Target, ribosomal RNA large subunit methyltransferase H from a Saprospiraceae bacterium: MAFALWAIGKQKFEYLDQGIEAFSQRIRHYYRFDYQVFQQIKYRSKNLPDQIKSDEWQVIESNLKPQDLLILLDERGKEFTSVGFAEWIEKSLSTHPGKRMVFVIGGAFGFAPEAYARADQRLSLSRMTYSHLLARLIFIEQLYRACTIIRGESYHNE

Starting minibinder, 66 residues: NKLKRIIENIKQDIKLLAILIKILKFHIKENPDDKGAKAILEDYIERLKIKIRLLKEAIEEDKKEQ

A model of the two together, with the target as the first chain:
Amino acid sequence: MAFALWAIGKQKFEYLDQGIEAFSQRIRHYYRFDYQVFQQIKYRSKNLPDQIKSDEWQVIESNLKPQDLLILLDERGKEFTSVGFAEWIEKSLSTHPGKRMVFVIGGAFGFAPEAYARADQRLSLSRMTYSHLLARLIFIEQLYRACTIIRGESYHNE
Amino acid sequence: NKLKRIIENIKQDIKLLAILIKILKFHIKENPDDKGAKAILEDYIERLKIKIRLLKEAIEEDKKEQ
């Protein structure tokens, strides 16, 4: 089984990237895992938000395979407890054997309508306000936590 | 043996939480208005405290079995 975390935005954040790599290596003990950041499209005053979202979707779509399960990280998406997220992942893996689960953090304007039409699920990390940069680190820690719950390991402590 | 494995797993968990806490502290220093980050940091610090307590308990139990 395989997971991916894709983000649109700035590609290098030295302090965040160290944490992301640490948790990526831990996830890779259990599953194949792909972390990619796609270059933020340069925004000018004349660019419309809808065109920017459409262009960002084209980059995401070009990297998707037809059998991928696409999950958008969206503030209006479904919220899970850590146990609930682990259960949902485990069910998804069982129901769709051999498919890759691709989690996407969008750019500053969110997602194009085509992204929502293609998506298999929308996920919300939290109602708390924090930067989109932290969303990458917090998500990857939560994914690792779900992996440990699925495997019956102690990281998650109740 | 099972107990020694539990101790090593807890030590690894502590290392991961410490990495997160270090990064969040640096992020908050660079972004002091990010109140969501402060709440997340407090949660991870509490989780670290729990792991340290569990480690101490596991080490004491291992001593009794030796």
């Amino acid at each position: 089984m395989a997971f991916a975390l894709w983000a649109i935005g700035k590609q290098k954040f030295e302090y965040l990237d160290q944490g992301i790599e640490a948790f990526s290596q831990r996830i890779r003990h259990y599953y194949r895992f792909d972390y990619q950041v796609f270059q933020q499209i340069k925004y000018r005053s004349k660019n419309l938000p809808d065109q920017i979202k459409s262009d960002e979707w084209q980059v995401i779509e070009s990297n998707l395979k037809p059998q991928d399960l696409l999950i958008l990280l969206d503030e209006r998406g479904k919220e899970f407890t850590s146990v609930g997220f682990a259960e949902w992942i485990e069910k998804s893996l069982s129901t769709h054997p051999g498919k890759r689960m691709v989690f996407v953090i969008g750019g500053a304007f969110g997602f194009a309508p085509e992204a929502y039409a293609r998506a298999d699920q929308r996920l919300s990390l939290s109602r708390m306000t924090y930067s989109h940069l932290l969303a990458r680190l917090i998500f990857i820690e939560q994914l690792y936590r779900a992996c440990t719950i699925i495997r019956g390991e102690s990281y998650h402590n109740e | 043996n099972k107990l020694k494995r539990i101790i090593e797993n807890i030590k690894q968990d502590i290392k991961l939480l410490a990495i997160l806490i270090k990064i969040l502290k640096f992020h908050i220093k660079e972004n002091p208005d990010d109140k969501g980050a402060k709440a997340i940091l407090e949660d991870y610090i509490e989780r670290l405290k729990i792991k340290i307590r569990l480690l101490k308990e596991a080490i004491e139990e291992d001593k009794k079995e030796q």

The site is a largely helical surface bordered by loops. The binder's first helix runs past the target's Tyr15, Phe23 and Arg26, its connecting loop lies near target Tyr130, and its second helix faces target Glu141, Arg145 and Tyr155. All structures and binding outcomes here are computed predictions, not experimental measurements. Each round mutates the binder and is compared with the baseline, the best design so far.

## Round 1: positions 12, 19 and 36

Together, p.Gln12Trp, p.Ile19His and p.Gly36Val are expected to reduce affinity sharply. In the starting design, Gln12 rests on target Arg26, Ile19 grazes target Gly19 and Ala22, and Gly36 forms a backbone hydrogen bond with target Thr129. Valine may restrict the loop's shape, but the variant has no reliable placement to confirm this.

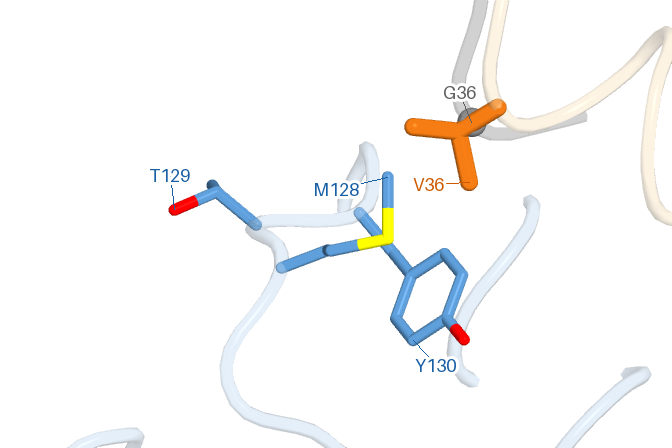
The p.Gly36Val mutation near target Met128, Thr129 and Tyr130, with the old side chain gray, the new orange and target residues blue. Throughout, dashed lines are the polar contacts of just the one model drawn; a bond that most other predictions lack is treated as absent in the text.

## Round 2: positions 20 and 27

With p.Leu20Lys and p.His27Asp, predicted affinity falls steeply. Leu20 ordinarily sits against target Phe23, Leu137 and Glu141, while His27 hydrogen-bonds to target Tyr15 and touches target Leu134. No dependable complex emerges, plausibly because burying charges among these mostly nonpolar neighbours is costly.

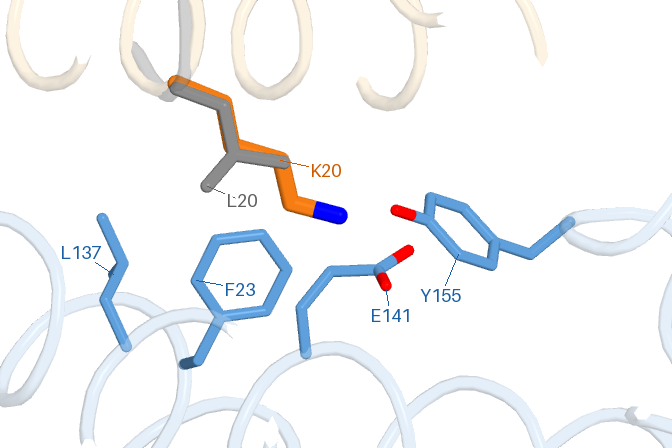
The p.Leu20Lys mutation, overlaid on the earlier pose, with target Phe23, Leu137 and Glu141.

## Round 3: positions 16 and 54

The pair p.Leu16Ile and p.Leu54Val is expected to reduce affinity greatly. Ile16 keeps leucine's contacts with target Phe23, Arg26 and Tyr144 and adds Tyr155; position 54 still just brushes target Asn157. Binder Tyr44 loses its hydrogen bond to target Glu141, though others form elsewhere, so the contacts do not readily explain the loss.

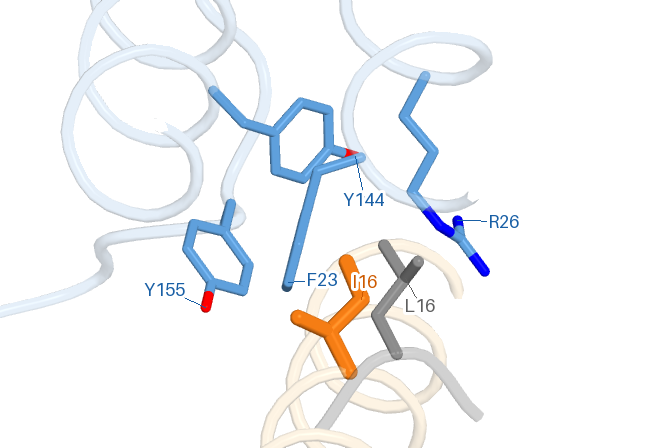
The p.Leu16Ile mutation among target Phe23, Arg26, Tyr144 and Tyr155.

## Round 4: positions 23 and 39

Introducing p.Ile23Tyr and p.Ala39Pro brings a large predicted loss of affinity. Tyr23 retains isoleucine's contacts with target Tyr15, Leu16 and Leu137 and also reaches Leu134. Pro39, however, gives up alanine's contact with target Met128 and, lacking a backbone amide hydrogen, may disturb the second helix.

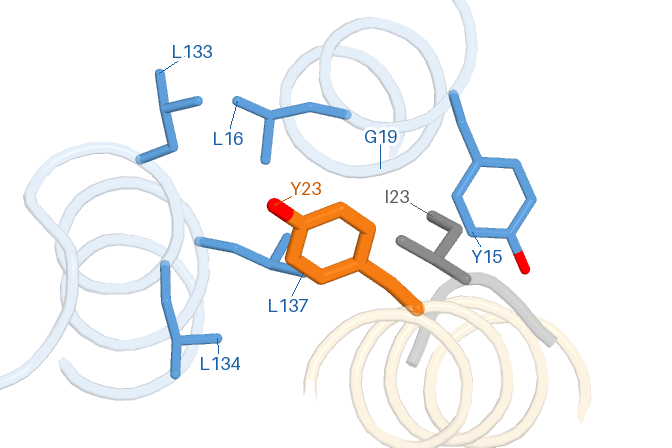
The p.Ile23Tyr mutation beside target Tyr15, Leu16, Leu134 and Leu137.

## Round 5: positions 26 and 34

The mutations p.Phe26Ser and p.Asp34Ile are expected to reduce affinity severely. Phe26 normally leans on target Tyr15, and the loop's Asp34 on target Tyr130. Serine may be too short to cover Tyr15, although the variant's position is too uncertain to tell.

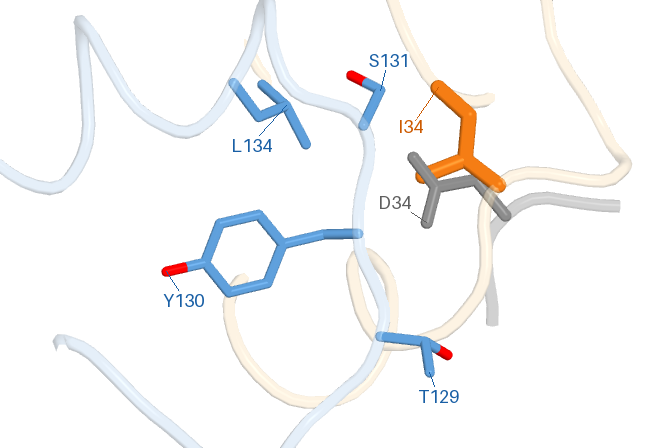
The p.Asp34Ile mutation, overlaid on the earlier pose, near target Tyr130 and Ser131.

## Round 6: positions 13, 27 and 34

For p.Asp13Val, p.His27Trp and p.Asp34Asn, modelled affinity drops far below the baseline. The original residues touch target Tyr155, Tyr15 and Tyr130, respectively, whereas the variant finds no convincing pose. Tryptophan could be too bulky between target Tyr15 and Leu134.

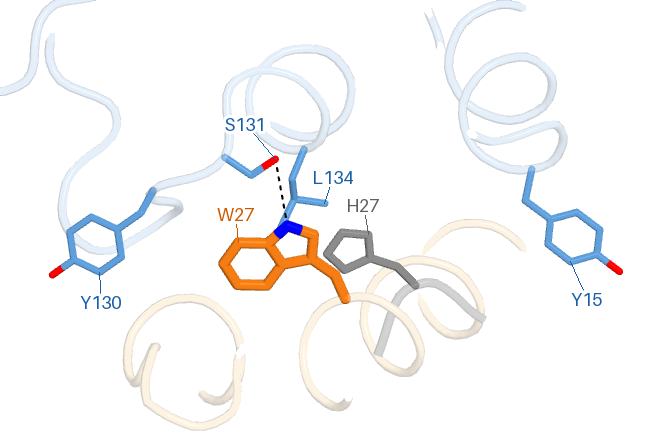
The p.His27Trp mutation near target Tyr15 and Leu134.

## Round 7: positions 16 and 35

Combining p.Leu16Ile with p.Lys35Asn is expected to reduce affinity heavily, and leaves the binding geometry unresolved. Lys35 has no stable target contact to lose, so suspicion falls on Ile16, shared with round 3. Branching next to the backbone may fit poorly against target Phe23 and Tyr144.

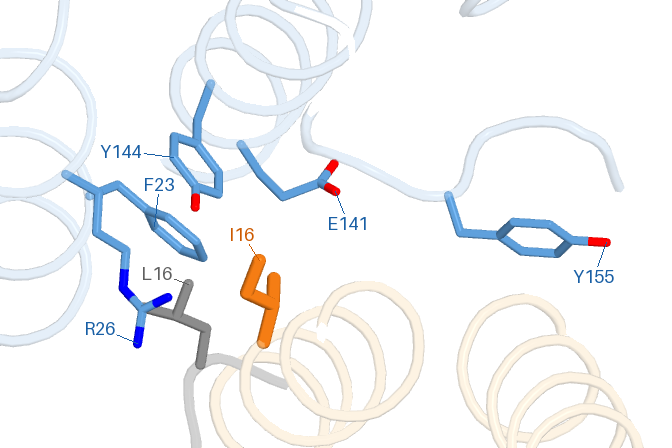
The p.Leu16Ile mutation with target Phe23, Arg26 and Tyr144.

## Round 8: positions 13, 26 and 27

The set p.Asp13Thr, p.Phe26Arg and p.His27Phe is expected to reduce affinity. Thr13 and Arg26 preserve the contacts with target Tyr155 and Tyr15, respectively. Phe27 keeps target Leu134 but cannot hydrogen-bond to Tyr15, a role that binder Glu30 assumes. Binder Gln12 also leaves target Arg26. No single cause stands out, and the starting design remains the baseline.

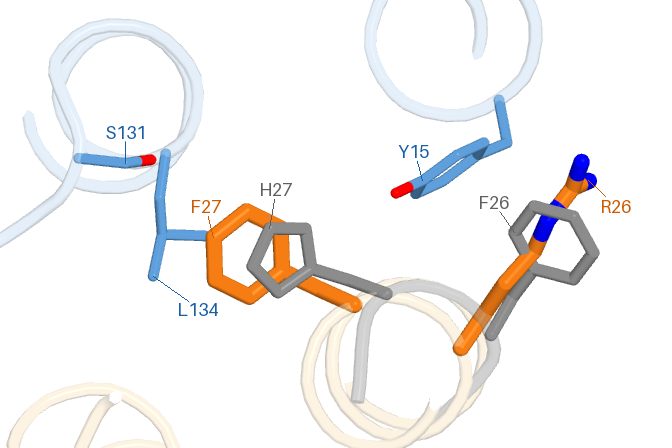
The p.His27Phe and p.Phe26Arg mutations near target Tyr15 and Leu134.

## Round 9: positions 19 and 26

Together, p.Ile19Leu and p.Phe26Arg are expected to enhance affinity, and both enter the baseline. Leu19 skims target Gly19 and Ala22 as before, and now Gln18. Arg26 lies against target Tyr15, where its flat, charged tip could suit an aromatic ring. Binder Leu17 gains target Tyr155, and binder Asp34 hydrogen-bonds to target Ser131. Since Arg26 also appears in round 8, it does not ensure a gain.

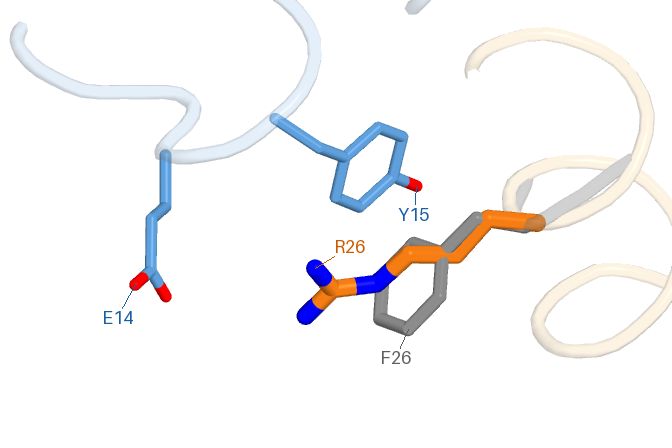
The p.Phe26Arg mutation beside target Glu14 and Tyr15.

## Round 10: positions 16, 27 and 47

With p.Leu16Phe, p.His27Arg and p.Arg47His, computed affinity declines sharply and no trustworthy pose remains. Phenylalanine may crowd leucine's place by target Phe23, while Arg27 would bring charge toward target Leu133 and Leu134. The replaced Arg47 lies against target Arg145 and hydrogen-bonds to the target's His156 backbone.

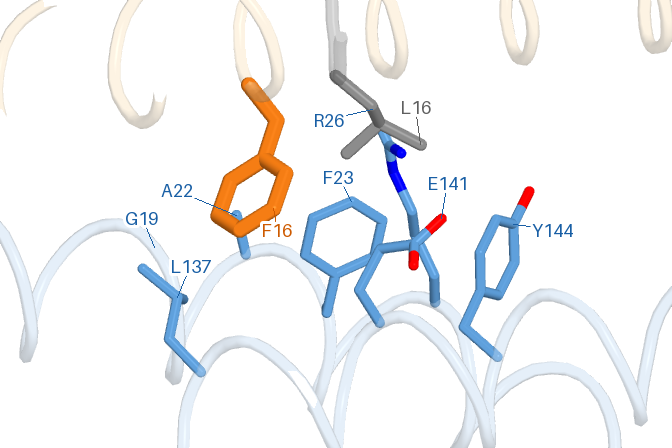
The p.Leu16Phe mutation among target Phe23, Arg26 and Tyr144.

## Round 11: positions 13, 16 and 44

The combination p.Asp13Asn, p.Leu16Trp and p.Tyr44Val is expected to reduce affinity greatly. Asn13 leaves target Tyr155, Trp16 loses target Tyr144, and Val44 forfeits tyrosine's packing and hydrogen bond with target Glu141. Valine appears too short to reach, and a new salt bridge from binder Arg47 to that glutamate does not compensate.

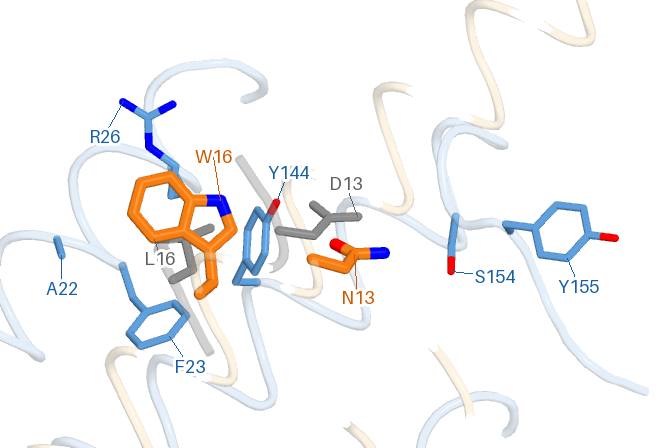
The p.Leu16Trp and p.Asp13Asn mutations near target Phe23, Tyr144 and Tyr155.

## Round 12: positions 47 and 54

Introducing p.Arg47Tyr and p.Leu54Gln raises predicted affinity, and both are carried forward. Tyr47 keeps the contact with target Arg145 while removing a like charge, probably relieving repulsion. Where leucine only grazes target Asn157, Gln54 rests on target Tyr155 and hydrogen-bonds to its backbone. Binder Ile6 and Asn9 also engage target Glu153. Either mutation could be responsible.

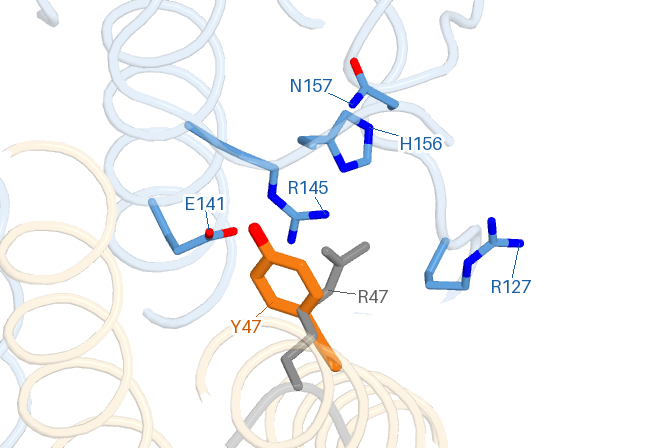
The p.Arg47Tyr mutation near target Arg145 and His156.

## Round 13: positions 30, 44 and 47

Jointly, p.Glu30Asp, p.Tyr44Phe and p.Tyr47Leu are expected to reduce affinity substantially. The shorter Asp30 loses a light contact with target Tyr15. Phe44 lacks the hydroxyl that bonds to target Glu141 and slips off target Ile138, while Leu47 scarcely reaches target Arg145. Both tyrosines may therefore contribute more than hydrophobic bulk.

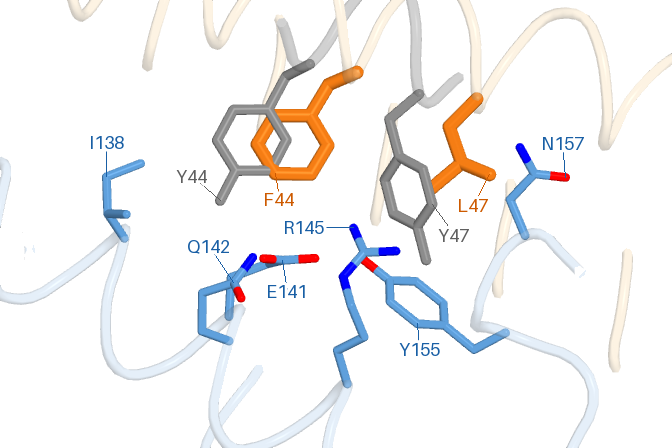
The p.Tyr44Phe and p.Tyr47Leu mutations facing target Ile138, Glu141 and Arg145.

## Round 14: positions 2 and 20

The pair p.Lys2Arg and p.Leu20Val causes a large fall in modelled affinity. Position 2 loses only a faint contact with target Gly152. Val20 keeps target Phe23 but no longer reaches Leu137 or Glu141, suggesting that nonpolar character is insufficient without leucine's length.

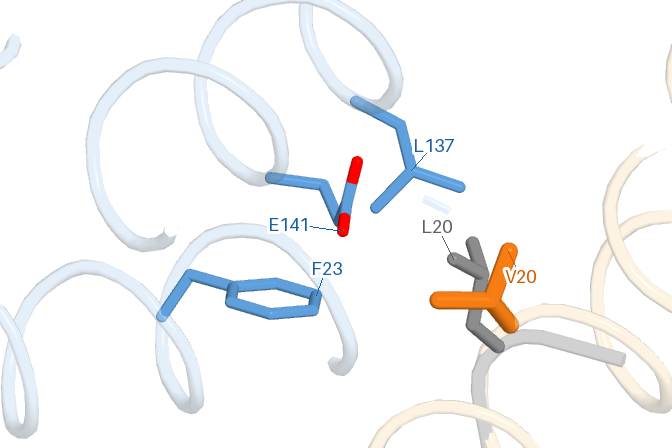
The p.Leu20Val mutation with target Phe23, Leu137 and Glu141.

## Round 15: positions 34 and 40

Together, p.Asp34Ile and p.Ile40Tyr are expected to reduce affinity steeply. Ile34 trades aspartate's hydrogen bond with target Ser131 for contact with target Tyr130. Tyr40 keeps target Ile138, adds Tyr130 and bonds to the target backbone at Ser126 and Arg127. Yet the first helix loses contacts with target Glu153 and Tyr144, so local gains may cost fit elsewhere.

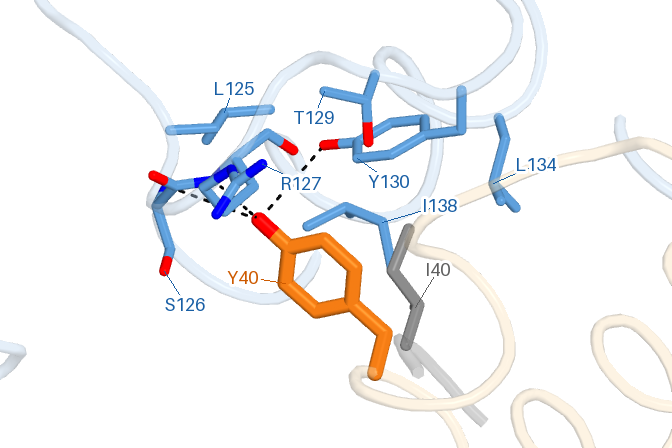
The p.Ile40Tyr mutation near target Ser126, Arg127, Tyr130 and Ile138.

## Round 16: positions 9, 12 and 27

The set p.Asn9Val, p.Gln12Ile and p.His27Phe is expected to enhance affinity and joins the baseline. Val9 replaces hydrogen bonds to target Glu153 with packing, and Ile12 maintains contact with target Arg26. Phe27 settles against a nonpolar patch of target Phe13, Leu16 and Leu134, while binder Glu30 takes over the hydrogen bond to target Tyr15. In round 8, Phe27 touches only Leu134, so its value may depend on context.

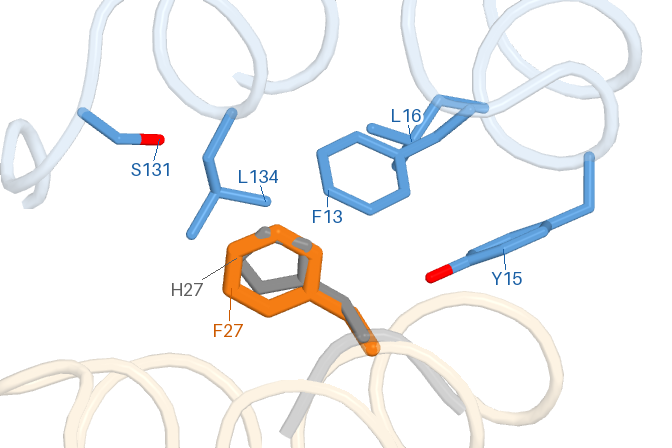
The p.His27Phe mutation among target Phe13, Tyr15, Leu16 and Leu134.

## Round 17: positions 31 and 61

With p.Asn31Ile and p.Glu61Leu, predicted affinity falls sharply. Ile31 loses a marginal contact with target Tyr15, and Leu61 cannot make glutamate's hydrogen bond to target Tyr155. The binder shifts, and its Arg5 and Ile6 leave target Glu153, suggesting that the lost bond helps hold this end in place.

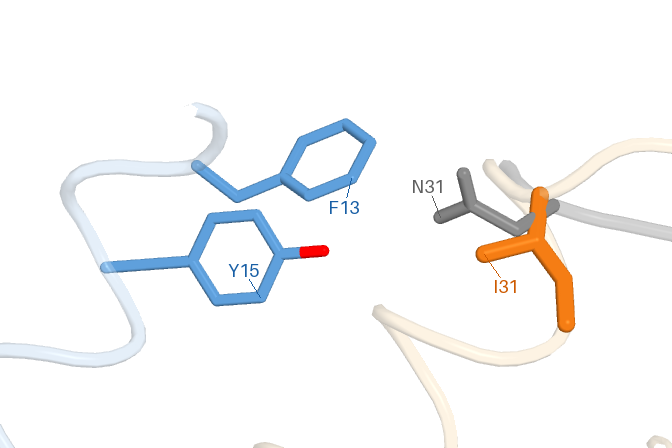
The p.Asn31Ile mutation near target Phe13 and Tyr15.

## What the target favors

The best design comes from round 16 and includes the mutations of rounds 9 and 12. Its interface is confidently modelled, and it is expected to bind far more strongly than the starting design.

Final sequence: NKLKRIIEVIKIDIKLLALLIKILKRFIKENPDDKGAKAILEDYIEYLKIKIRQLKEAIEEDKKEQ

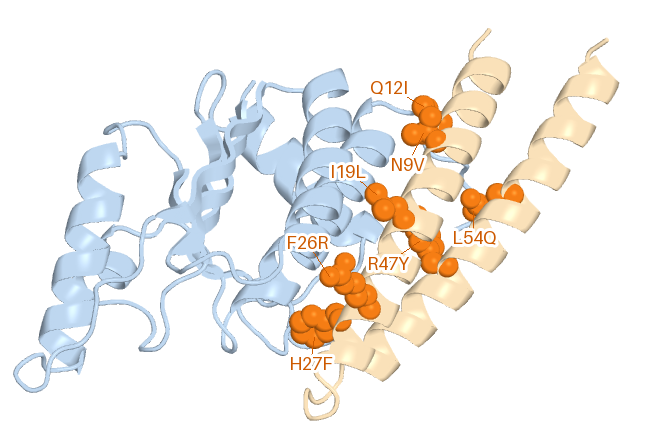
The final complex, with the target pale blue, the binder pale orange and side chains differing from the start as orange spheres.

The predictions favor a nonpolar core on the first helix: leucines at binder positions 16 and 20 against target Phe23, Ile23 against target Leu16, and Phe27 near target Phe13 and Leu134. Binder Arg26 and Glu30 supply packing and hydrogen bonding at target Tyr15. On the second helix, the predictions favor Ile40 against target Ile138, tyrosine at 44 to bond with target Glu141, and an uncharged aromatic at 47 against target Arg145.

Around target Glu153 and Tyr155, the preferred binder combines nonpolar Ile6, Val9 and Ile10 with polar Gln54, a salt bridge from Arg5 and a hydrogen bond from Glu61.

The predictions disfavor aromatics or isoleucine at binder position 16, shortening or charging 20, charge or tryptophan at 27, proline at 39, and removing the hydrogen-bonding groups at 34, 44 or 61. Because every round combines mutations, these individual preferences remain inferences.